A binder for this site on the actinomycete lysine N-acyltransferase MbtK faces a mixed surface. Aromatic and aliphatic side chains lie beside histidines and acidic residues, so covering the nonpolar parts also means approaching groups that are costly to strip of water.

The target sequence is: MTTEPTRPAVDHRAPDGARHEQAVPGFGTVAIRPLDPAGDAEVVHRWVDDERARFWGMVGRSREQVRETYEFVDSLDTHHAYLVLRDGEPAALLQTYLPEHDPLGEHYPVQDGDLGLHLLVAPAAGPLRHGHTQALVNTLLGFVFADPYVRRAVAEPDVRNERSVARLRASGFEIGPVLELAEKHAQLVHLTRERFFAGTGV

The starting minibinder, of 84 residues, is: MSREAQRKLHRALLQFIRMGGRVSREGRRVYLSQQDESVFNELLAALAKYGVPFEVLPPDLEERAWRAVISLDDYRRILGPPPA

Here is the predicted structure of the unmutated complex.
């Protein structure tokens, strides 16, 4: 008889979001906390006002406009923004959302237990490390699936964002249809809980 | 408001914002402005369909934007937790 794991504290449906910290062998300590719209605006602005992040859709925004955007996101109970840190240094911006309360939900058959995500990885400070982005993404998926209600992760990168699509495929996401959203043509991708844990040996 | 109505209105408001809509608050009134008439009318149609009262204001001529107002209570109900 296998002992059930300790019940996770993560509830992506909670209005205040969640927090997480995890030592990742060979990579570092990853911390995930709710984004502070005022306190994190400078670092987020630096990331999004950069041609390398053009598909995030915020190039040319001022620091104050970035703050306002994330204050709006913070006002939602169904959408959350998180700052992801590696060994105390900002490394990514993660957003989670309930697709049934997002425009995406008008364009595909939303299933119970779907959780949508958007990921912006900070530009590397040194030489690009192929395995480091993958390690980060896999850790964030662990956070996504730490909530047992989450049965499937979904993402919707712009079809032209070949790097993001390739990254998601490398993490085990399956390619769905291309969706015509108001702001972009999105490549729907999805990853079931079962497929994620089968890939990790858990 | 029903769970379905709240879900639909929540989606409509987020779409409005993503298409360049602006939201501002003055007291108990929430102002919605949008330069794209089609996007503006889609939000109003959703508000009307689900029984959320709104007031259409004269357009902002300087910003060239269509404007409407809803109550803060309705705004919070749309964006808050889904009903049980």
């Amino acid at each position: 008889m296998t002992t059930e794991p300790t019940r996770p504290a993560v509830d992506h449906r909670a209005p205040d979001g969640a927090r997480h910290e995890q030592a990742v062998p060979g990579f570092g300590t990853v911390a995930i906390r709710p984004l502070d719209p005022a306190g994190d605006a400078e670092v987020v602005h630096r990331w999004v006002d950069d041609e390398r992040a053009r598909f995030w859709g915020m190039v040319g925004r001022s620091r104050e406009q970035v703050r306002e955007t994330y204050e709006f996101v913070d006002s939602l109970d169904t959408h959350h923004a998180y700052l992801v840190l590696r060994d105390g240094e900002p490394a990514a911006l993660l957003q989670t959302y309930l697709p049934e309360h997002d425009p995406l939900g008008e364009h595909y058959p939303v299933q119970d237990g779907d959780l949508g995500l958007h990921l912006l990885v900070a530009p590397a400070a040194g030489p690009l490390r192929h395995g480091h982005t993958q390690a980060l993404v896999n850790t964030l998926l662990g956070f996504v699936f730490a909530d047992p209600y989450v049965r499937r992760a979904v993402a919707e990168p712009d079809v032209r964002n070949e790097r993001s699509v390739a990254r998601l495929r490398a993490s085990g996401f399956e390619i769905g249809p291309v969706l015509e959203l108001a702001e972009k043509h999105a490549q729907l991708v999805h990853l079931t809980r079962e497929r994620f844990f089968a890939g990790t040996g858990v | 408001m029903s769970r379905e109505a709240q879900r639909k209105l929540h989606r409509a408001l987020l779409q409005f914002i993503r298409m360049g809509g602006r939201v501002s608050r003055e007291g108990r009134r929430v102002y919605l402005s949008q330069q794209d008439e089609s996007v503006f009318n889609e939000l109003l149609a959703a508000l009307a369909k689900y029984g959320v009262p709104f007031e259409v204001l004269p357009p902002d001529l300087e910003e060239r934007a269509w404007r409407a107002v809803i109550s803060l209570d309705d705004y919070r109900r749309i964006l808050g937790p889904p009903p049980a």

All structures here are computer models, and every effect on binding is predicted from them rather than measured. Each round makes one substitution in the binder and compares it with the baseline, the best design so far. A substitution is carried forward only if it improves on that baseline.

## Round 1: Arg18 to Val

Arg18, in the binder's first helix, forms a salt bridge with target Asp102 and rests against Pro103. With valine there, predicted binding is greatly reduced. The variant cannot be placed reliably on the target, plausibly because a short, neutral side chain can neither reach nor pair with the carboxylate.

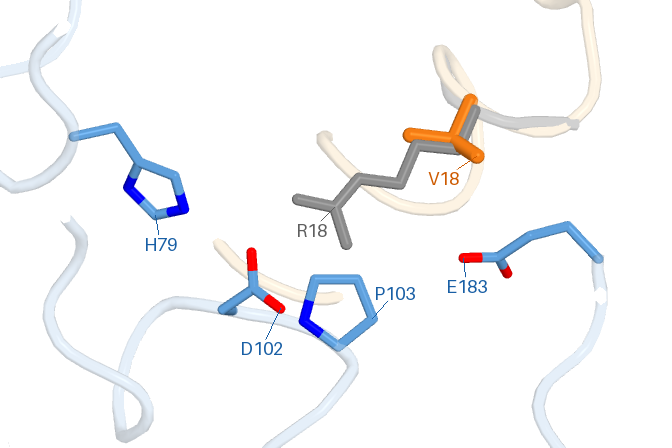
Arg18 to Val overlaid on the baseline pose, with the old side chain gray, the new one orange, and target His79, Asp102, Pro103 and Glu183 blue. In every panel, a dashed line is a polar contact in that particular model; some don't hold up in repeat predictions, and the text doesn't count them.

## Round 2: Tyr75 to Val

Tyr75, in the binder's third helix, only grazes target Phe72. Changing it to valine leaves predicted binding essentially unchanged. Valine makes no lasting contact, suggesting that the ring contributes little. Elsewhere, binder Arg18 gains a salt bridge to target Glu156, while binder Gln6, Arg7 and Lys8 lose contacts.

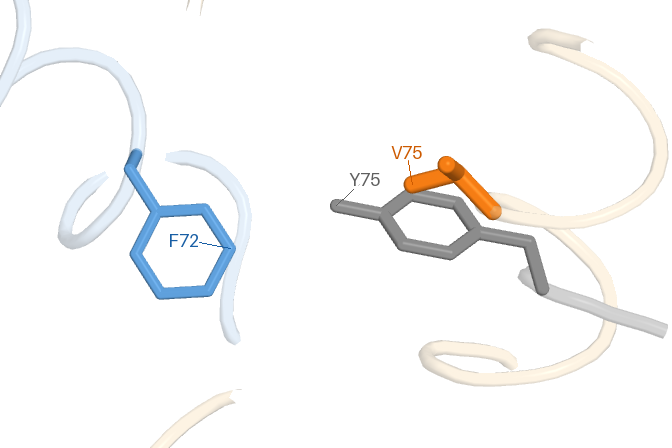
Tyr75 to Val, with target Phe72.

## Round 3: Leu79 to Gly

Glycine replaces Leu79, a third-helix residue lying against target Leu76. The modelled interaction gets much weaker, and no trustworthy arrangement of the complex emerges. Glycine removes a hydrophobic side chain and loosens the backbone, so either lost packing or a less stable helix could be responsible.

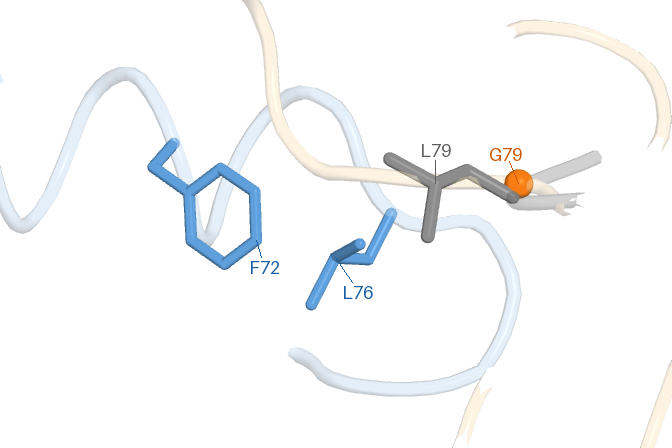
Leu79 to Gly overlaid on the baseline pose, with target Phe72 and Leu76.

## Round 4: Gln6 to Leu

Gln6 of the first helix, hydrogen-bonded to target His101, becomes leucine. The predicted effect is strongly negative, and the binding geometry becomes uncertain. Leucine cannot replace the amide's hydrogen bond, but that bond disappears harmlessly in round 2, so its loss is an incomplete explanation.

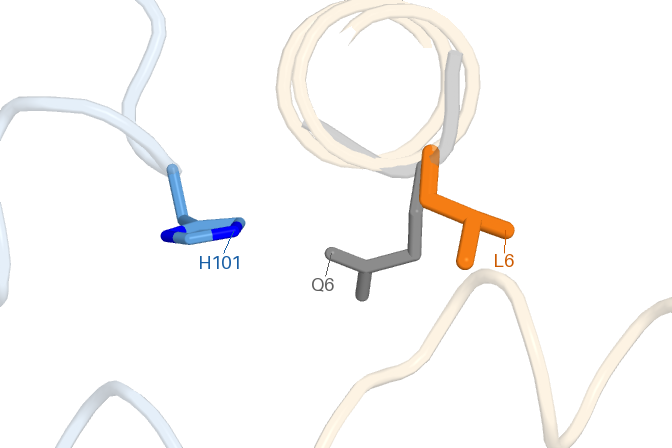
Gln6 to Leu overlaid on the baseline pose, with target His101.

## Round 5: Arg7 to Ser

The neighbouring binder residue, Arg7, leans on target Glu100 and is shortened to serine. This variant is expected to be a far weaker binder, and its position on the target is unresolved. A long, positive side chain may matter beside this acidic loop, even without a fixed salt bridge.

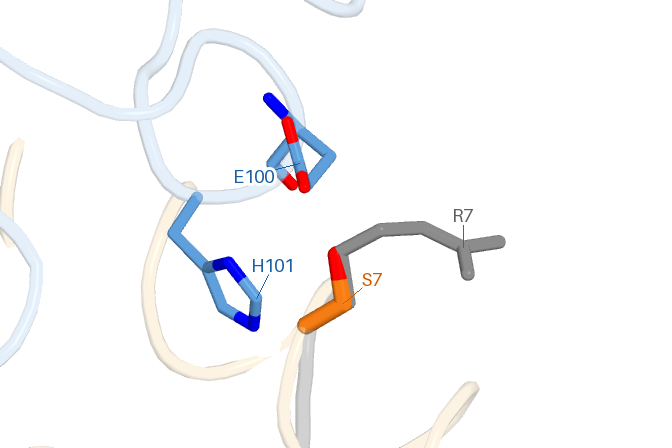
Arg7 to Ser overlaid on the baseline pose, with target Glu100 and His101.

## Round 6: Ile17 to Val

Ile17, in the first helix, meets the ring of target Phe72. Trimming it to valine improves predicted binding, and Val17 enters the baseline. Valine keeps the contact, binder Leu13 and Val23 now join it on Phe72, and binder Tyr75 hydrogen-bonds to target Ser75. Removing one carbon probably lets the surrounding residues settle closer to the ring.

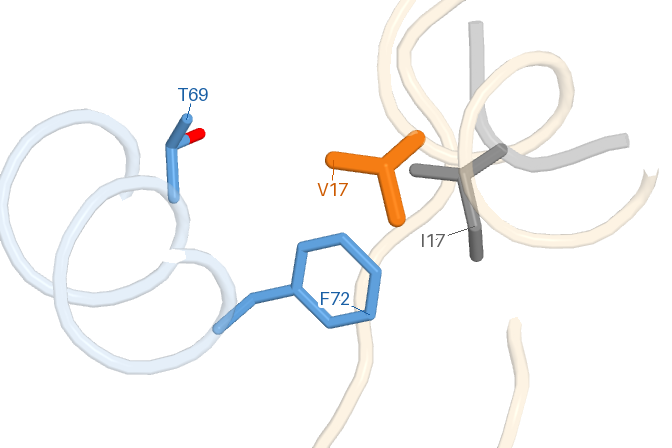
Ile17 to Val, with target Thr69 and Phe72.

## Round 7: Arg29 to Tyr

Tyrosine replaces Arg29, which sits on the binder's second strand without any persistent target contact. The predicted effect is about neutral. Tyrosine also stays clear of the target, which probably explains why exchanging a charge for a ring matters so little.

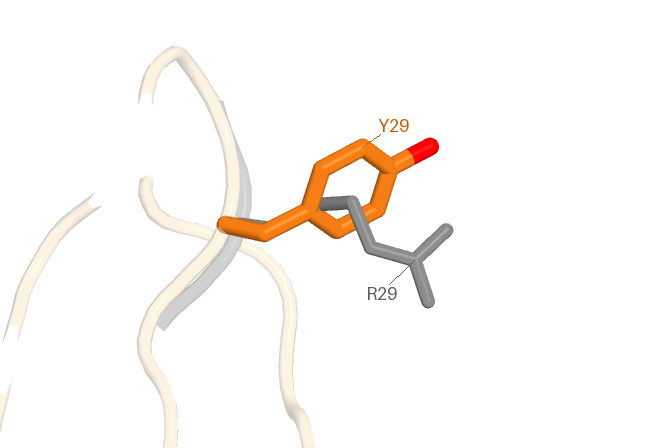
Arg29 to Tyr, with no target residue near enough to draw.

## Round 8: Leu14 to Thr

Leu14 projects from the first helix among target Phe72, Leu76, His79 and Pro103. With threonine in its place, the modelled interaction gets much weaker. Threonine retains His79 and Pro103 but loses Phe72 and Leu76, and a new salt bridge from binder Arg18 to target Glu183 does not compensate. A hydroxyl is probably costly to bury in this largely nonpolar setting.

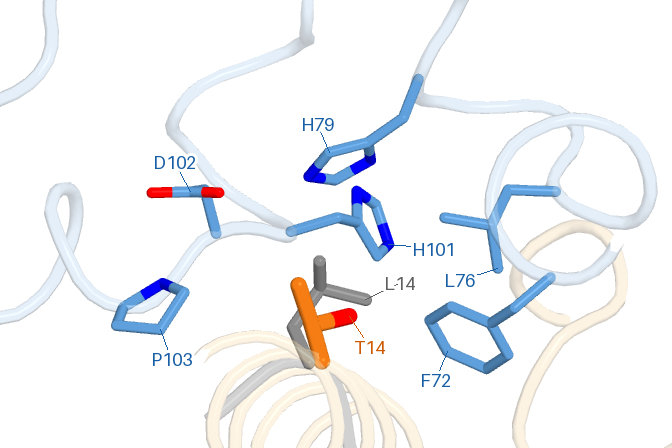
Leu14 to Thr, with target Phe72, Leu76, His79 and Pro103.

## Round 9: Arg22 to Tyr

Arg22, on the binder's first strand, lies along target Gln65 and forms a salt bridge with Glu68. Substituting tyrosine reduces predicted binding. Tyrosine hydrogen-bonds to Gln65, and binder Met19 picks up target Ala182, but these contacts appear to be worth less than the lost charge pair.

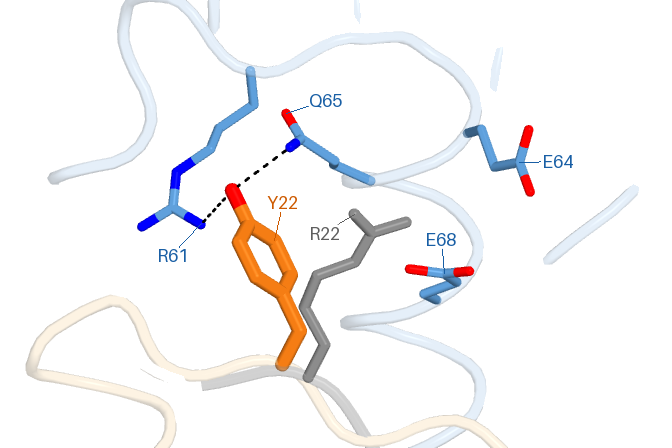
Arg22 to Tyr, with target Arg61, Glu64, Gln65 and Glu68.

## Round 10: Arg22 to Asp

Aspartate now replaces the same arginine, reversing the charge beside target Gln65 and Glu68. The predicted effect is negative. Aspartate finds a salt bridge with target Arg61 but sits near the like charge of Glu68. Together, the two substitutions suggest that pairing with Glu68 is what makes arginine useful here.

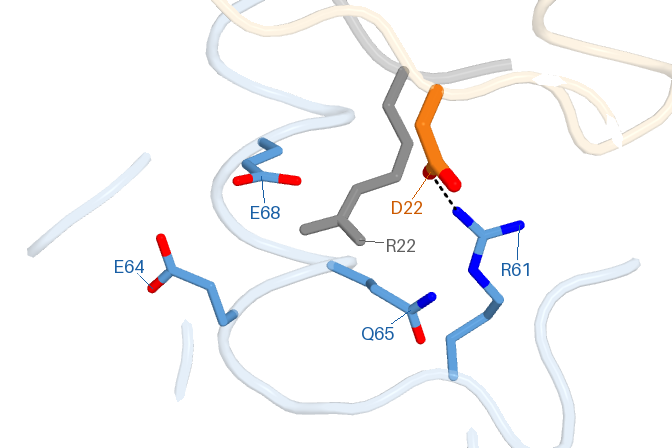
Arg22 to Asp, with target Arg61, Glu64, Gln65 and Glu68.

## Round 11: Gln15 to His

Gln15, a first-helix residue resting on target Pro103, becomes histidine. The variant is expected to be a weaker binder. Histidine only brushes target Pro103 and Ala182, perhaps because its rigid ring cannot follow the proline surface as flexible glutamine does.

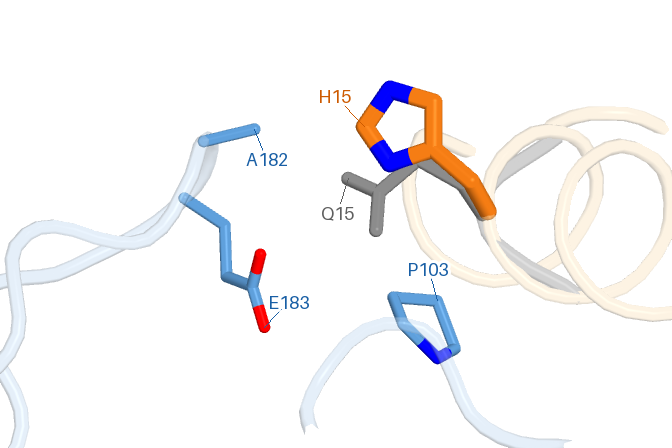
Gln15 to His, with target Pro103, Ala182 and Glu183.

## Round 12: His10 to Leu

His10, in the first helix, hydrogen-bonds to target Thr78 and to the backbone of His101, against which it also lies. With leucine there, the modelled interaction gets stronger, and Leu10 is kept.

Leucine makes only glancing contact with target Leu76, Thr78 and His101. Neighbouring contacts shift too: binder Gln15 moves from target Pro103 to Ala182, and binder Leu14 loses target Leu76. These changes do not readily explain the gain. Possibly histidine's hydrogen bonds fail to repay the cost of removing it from water.

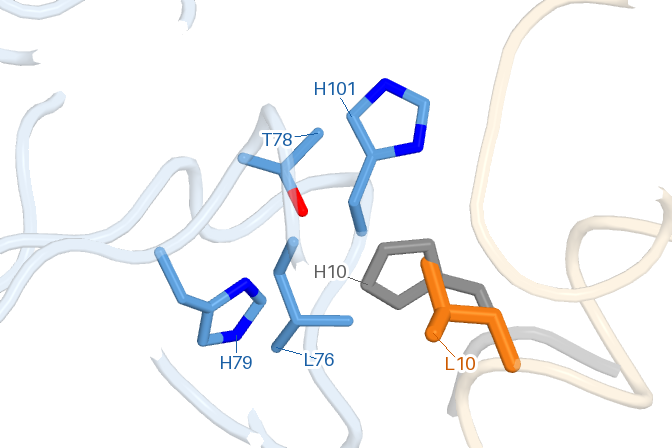
His10 to Leu, with target Leu76, Thr78, His79 and His101.

## Round 13: Leu14 to Val

Binder Leu14, now touching target Phe72, His79 and Pro103, is shortened to valine. Predicted binding is improved, and Val14 joins the baseline. Valine keeps the same partners, while binder Gln15 returns to target Pro103 and binder Val17 reaches target Thr69, consistent with a more closely seated helix. Valine and threonine are nearly the same shape, so polarity is a likelier cause than size for the loss in round 8, although the baselines differ.

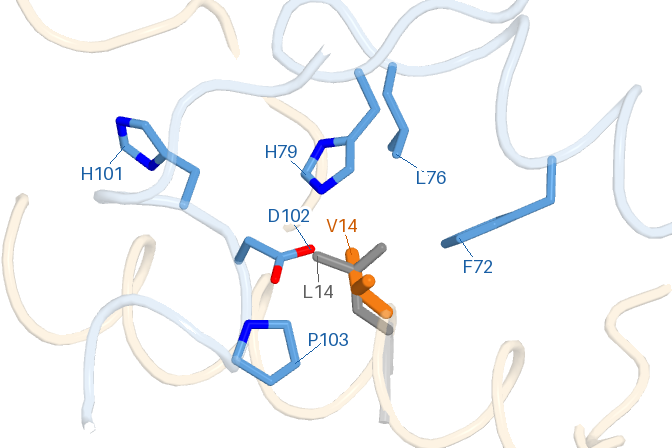
Leu14 to Val, with target Phe72, Leu76, His79 and Pro103.

## Round 14: Arg11 to Tyr

Arg11 extends from the first helix across target His101, Asp102, Pro103, Gly105 and Glu106. It hydrogen-bonds to the backbone of target Glu100 and Asp102 and forms a salt bridge with Glu106. Replacing it with tyrosine reduces predicted binding.

Tyrosine keeps the Glu100 bond and much of the packing, but not the salt bridge or the Asp102 bond. Binder Arg7 and Gln15 also lose contacts, suggesting that the bulky ring disturbs the fit of its neighbours.

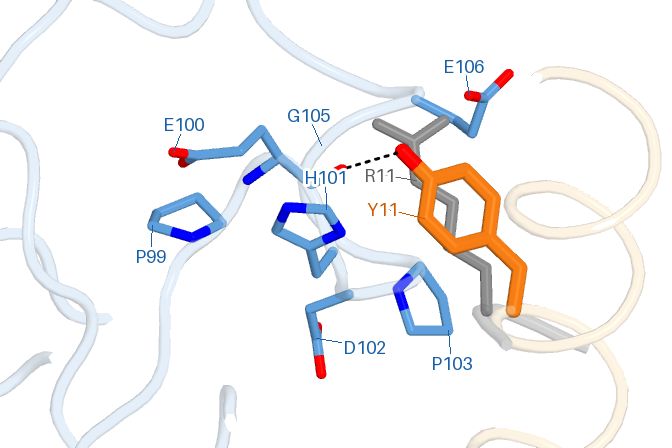
Arg11 to Tyr, with target Glu100, His101, Asp102, Pro103 and Glu106.

## Round 15: Tyr75 to Ser

Serine replaces binder Tyr75, which skims target Phe72 and Ser75. The modelled interaction stays about as strong. The new serine has no stable partner, while binder Val23 and Leu79 gain contact with target Phe72. As in round 2, the tyrosine ring appears dispensable.

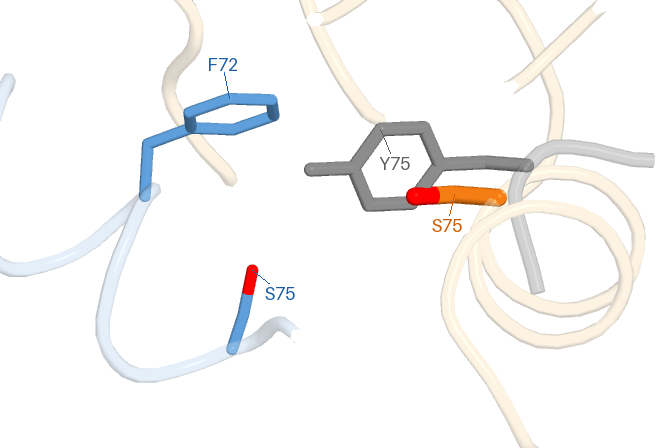
Tyr75 to Ser, with target Phe72 and Ser75.

## Round 16: Arg11 to Lys

Binder Arg11, with its backbone hydrogen bonds and salt bridge to target Glu106, becomes lysine. Predicted binding is roughly unchanged, so arginine stays. Lysine preserves the salt bridge, the bond to target Glu100 and most of the packing. Its similarly flexible chain seems an adequate stand-in, even without the bond to target Asp102.

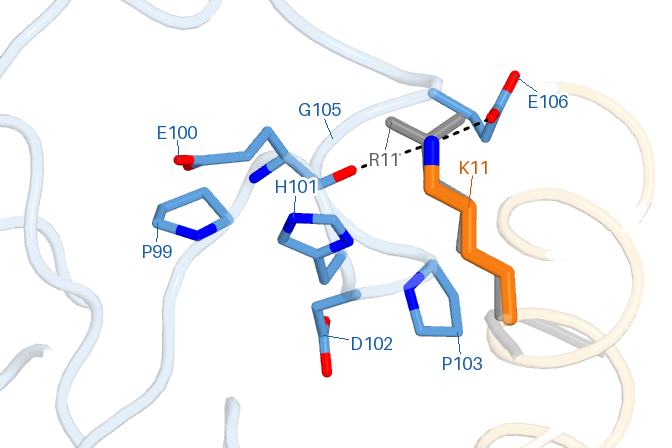
Arg11 to Lys, with target Glu100, His101, Asp102, Pro103 and Glu106.

## Round 17: Pro82 to Leu

Pro82, in a loop near the binder's C-terminus, touches target Asp77. Changing it to leucine has little predicted effect. Leucine contacts target Thr78 and His101 instead, and binder Leu79 gains target Ser75 and Leu76. Added flexibility in the loop may offset the extra packing.

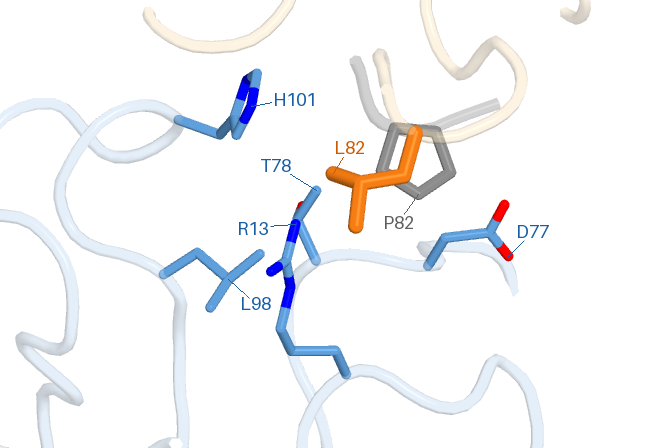
Pro82 to Leu, with target Asp77, Thr78 and His101.

## Round 18: Arg11 to Ile

Isoleucine replaces binder Arg11, which bonds to the backbone of target Glu100 and Asp102 and pairs with Glu106. The predicted effect is positive, and Ile11 is retained.

Isoleucine gives up those polar interactions but still lies against target His101, Asp102, Pro103 and Glu106, while binder Arg7 takes over the hydrogen bond to the Glu100 backbone. A compact hydrophobic group may cover this surface at less cost in desolvation and lost flexibility than arginine or lysine, and without the bulk of tyrosine.

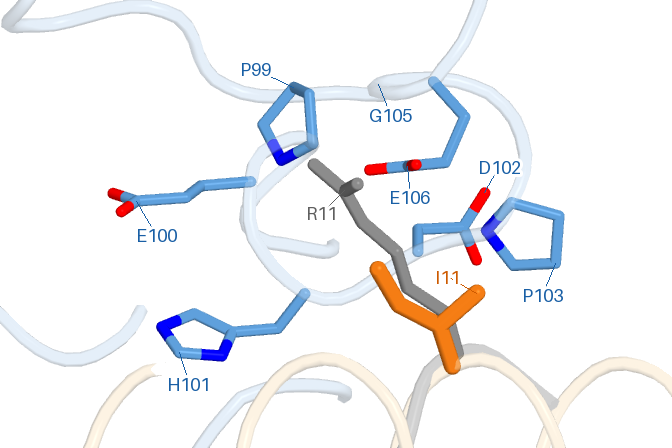
Arg11 to Ile, with target Glu100, His101, Asp102, Pro103 and Glu106.

## What the predictions favor

The best design combines His10 to Leu, Arg11 to Ile, Leu14 to Val and Ile17 to Val. It is expected to be a far stronger binder than the starting design, and its interface is modelled with confidence.

Its sequence is: MSREAQRKLLIALVQFVRMGGRVSREGRRVYLSQQDESVFNELLAALAKYGVPFEVLPPDLEERAWRAVISLDDYRRILGPPPA

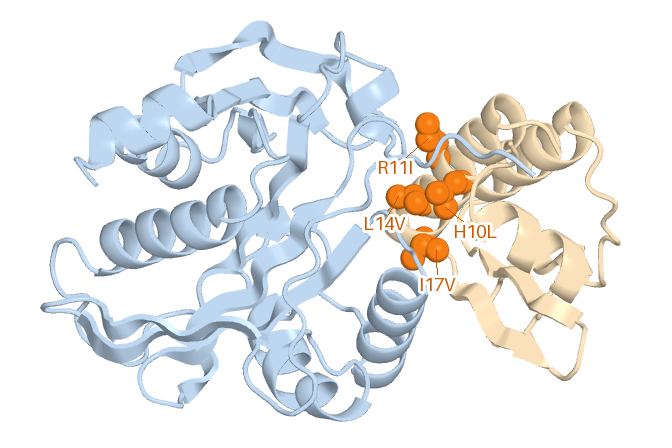
The final complex, with the target pale blue, the binder pale orange and the side chains that differ from the start as orange spheres.

The predictions favor an interface carried by the binder's first helix, with a compact aliphatic centre. Binder Leu13, Val14 and Val17 gather around target Phe72, while binder Leu10, Ile11 and Val14 cover the target stretch from His101 to Pro103. Valine is preferred to the larger starting residues at positions 14 and 17, and aliphatic side chains outrank the hydrogen-bonding ones tried at 10 and 11.

Around this centre, the models favor long, positive side chains facing the target's acids: binder Arg7 and Lys8 with target Glu106, Arg18 with target Asp102, and Arg22 with target Glu68. Binder Gln15 suits target Pro103. Binder Gln6 and Leu79 also appear worth keeping, though neither has a steady contact in the final model, whereas positions 29, 75 and 82 tolerate the substitutions tried.

The predictions argue against a hydroxyl at binder position 14, the aromatic rings tried at 11, 15 and 22, a negative charge at 22, glycine at 79, and short, neutral replacements for Arg7 or Arg18.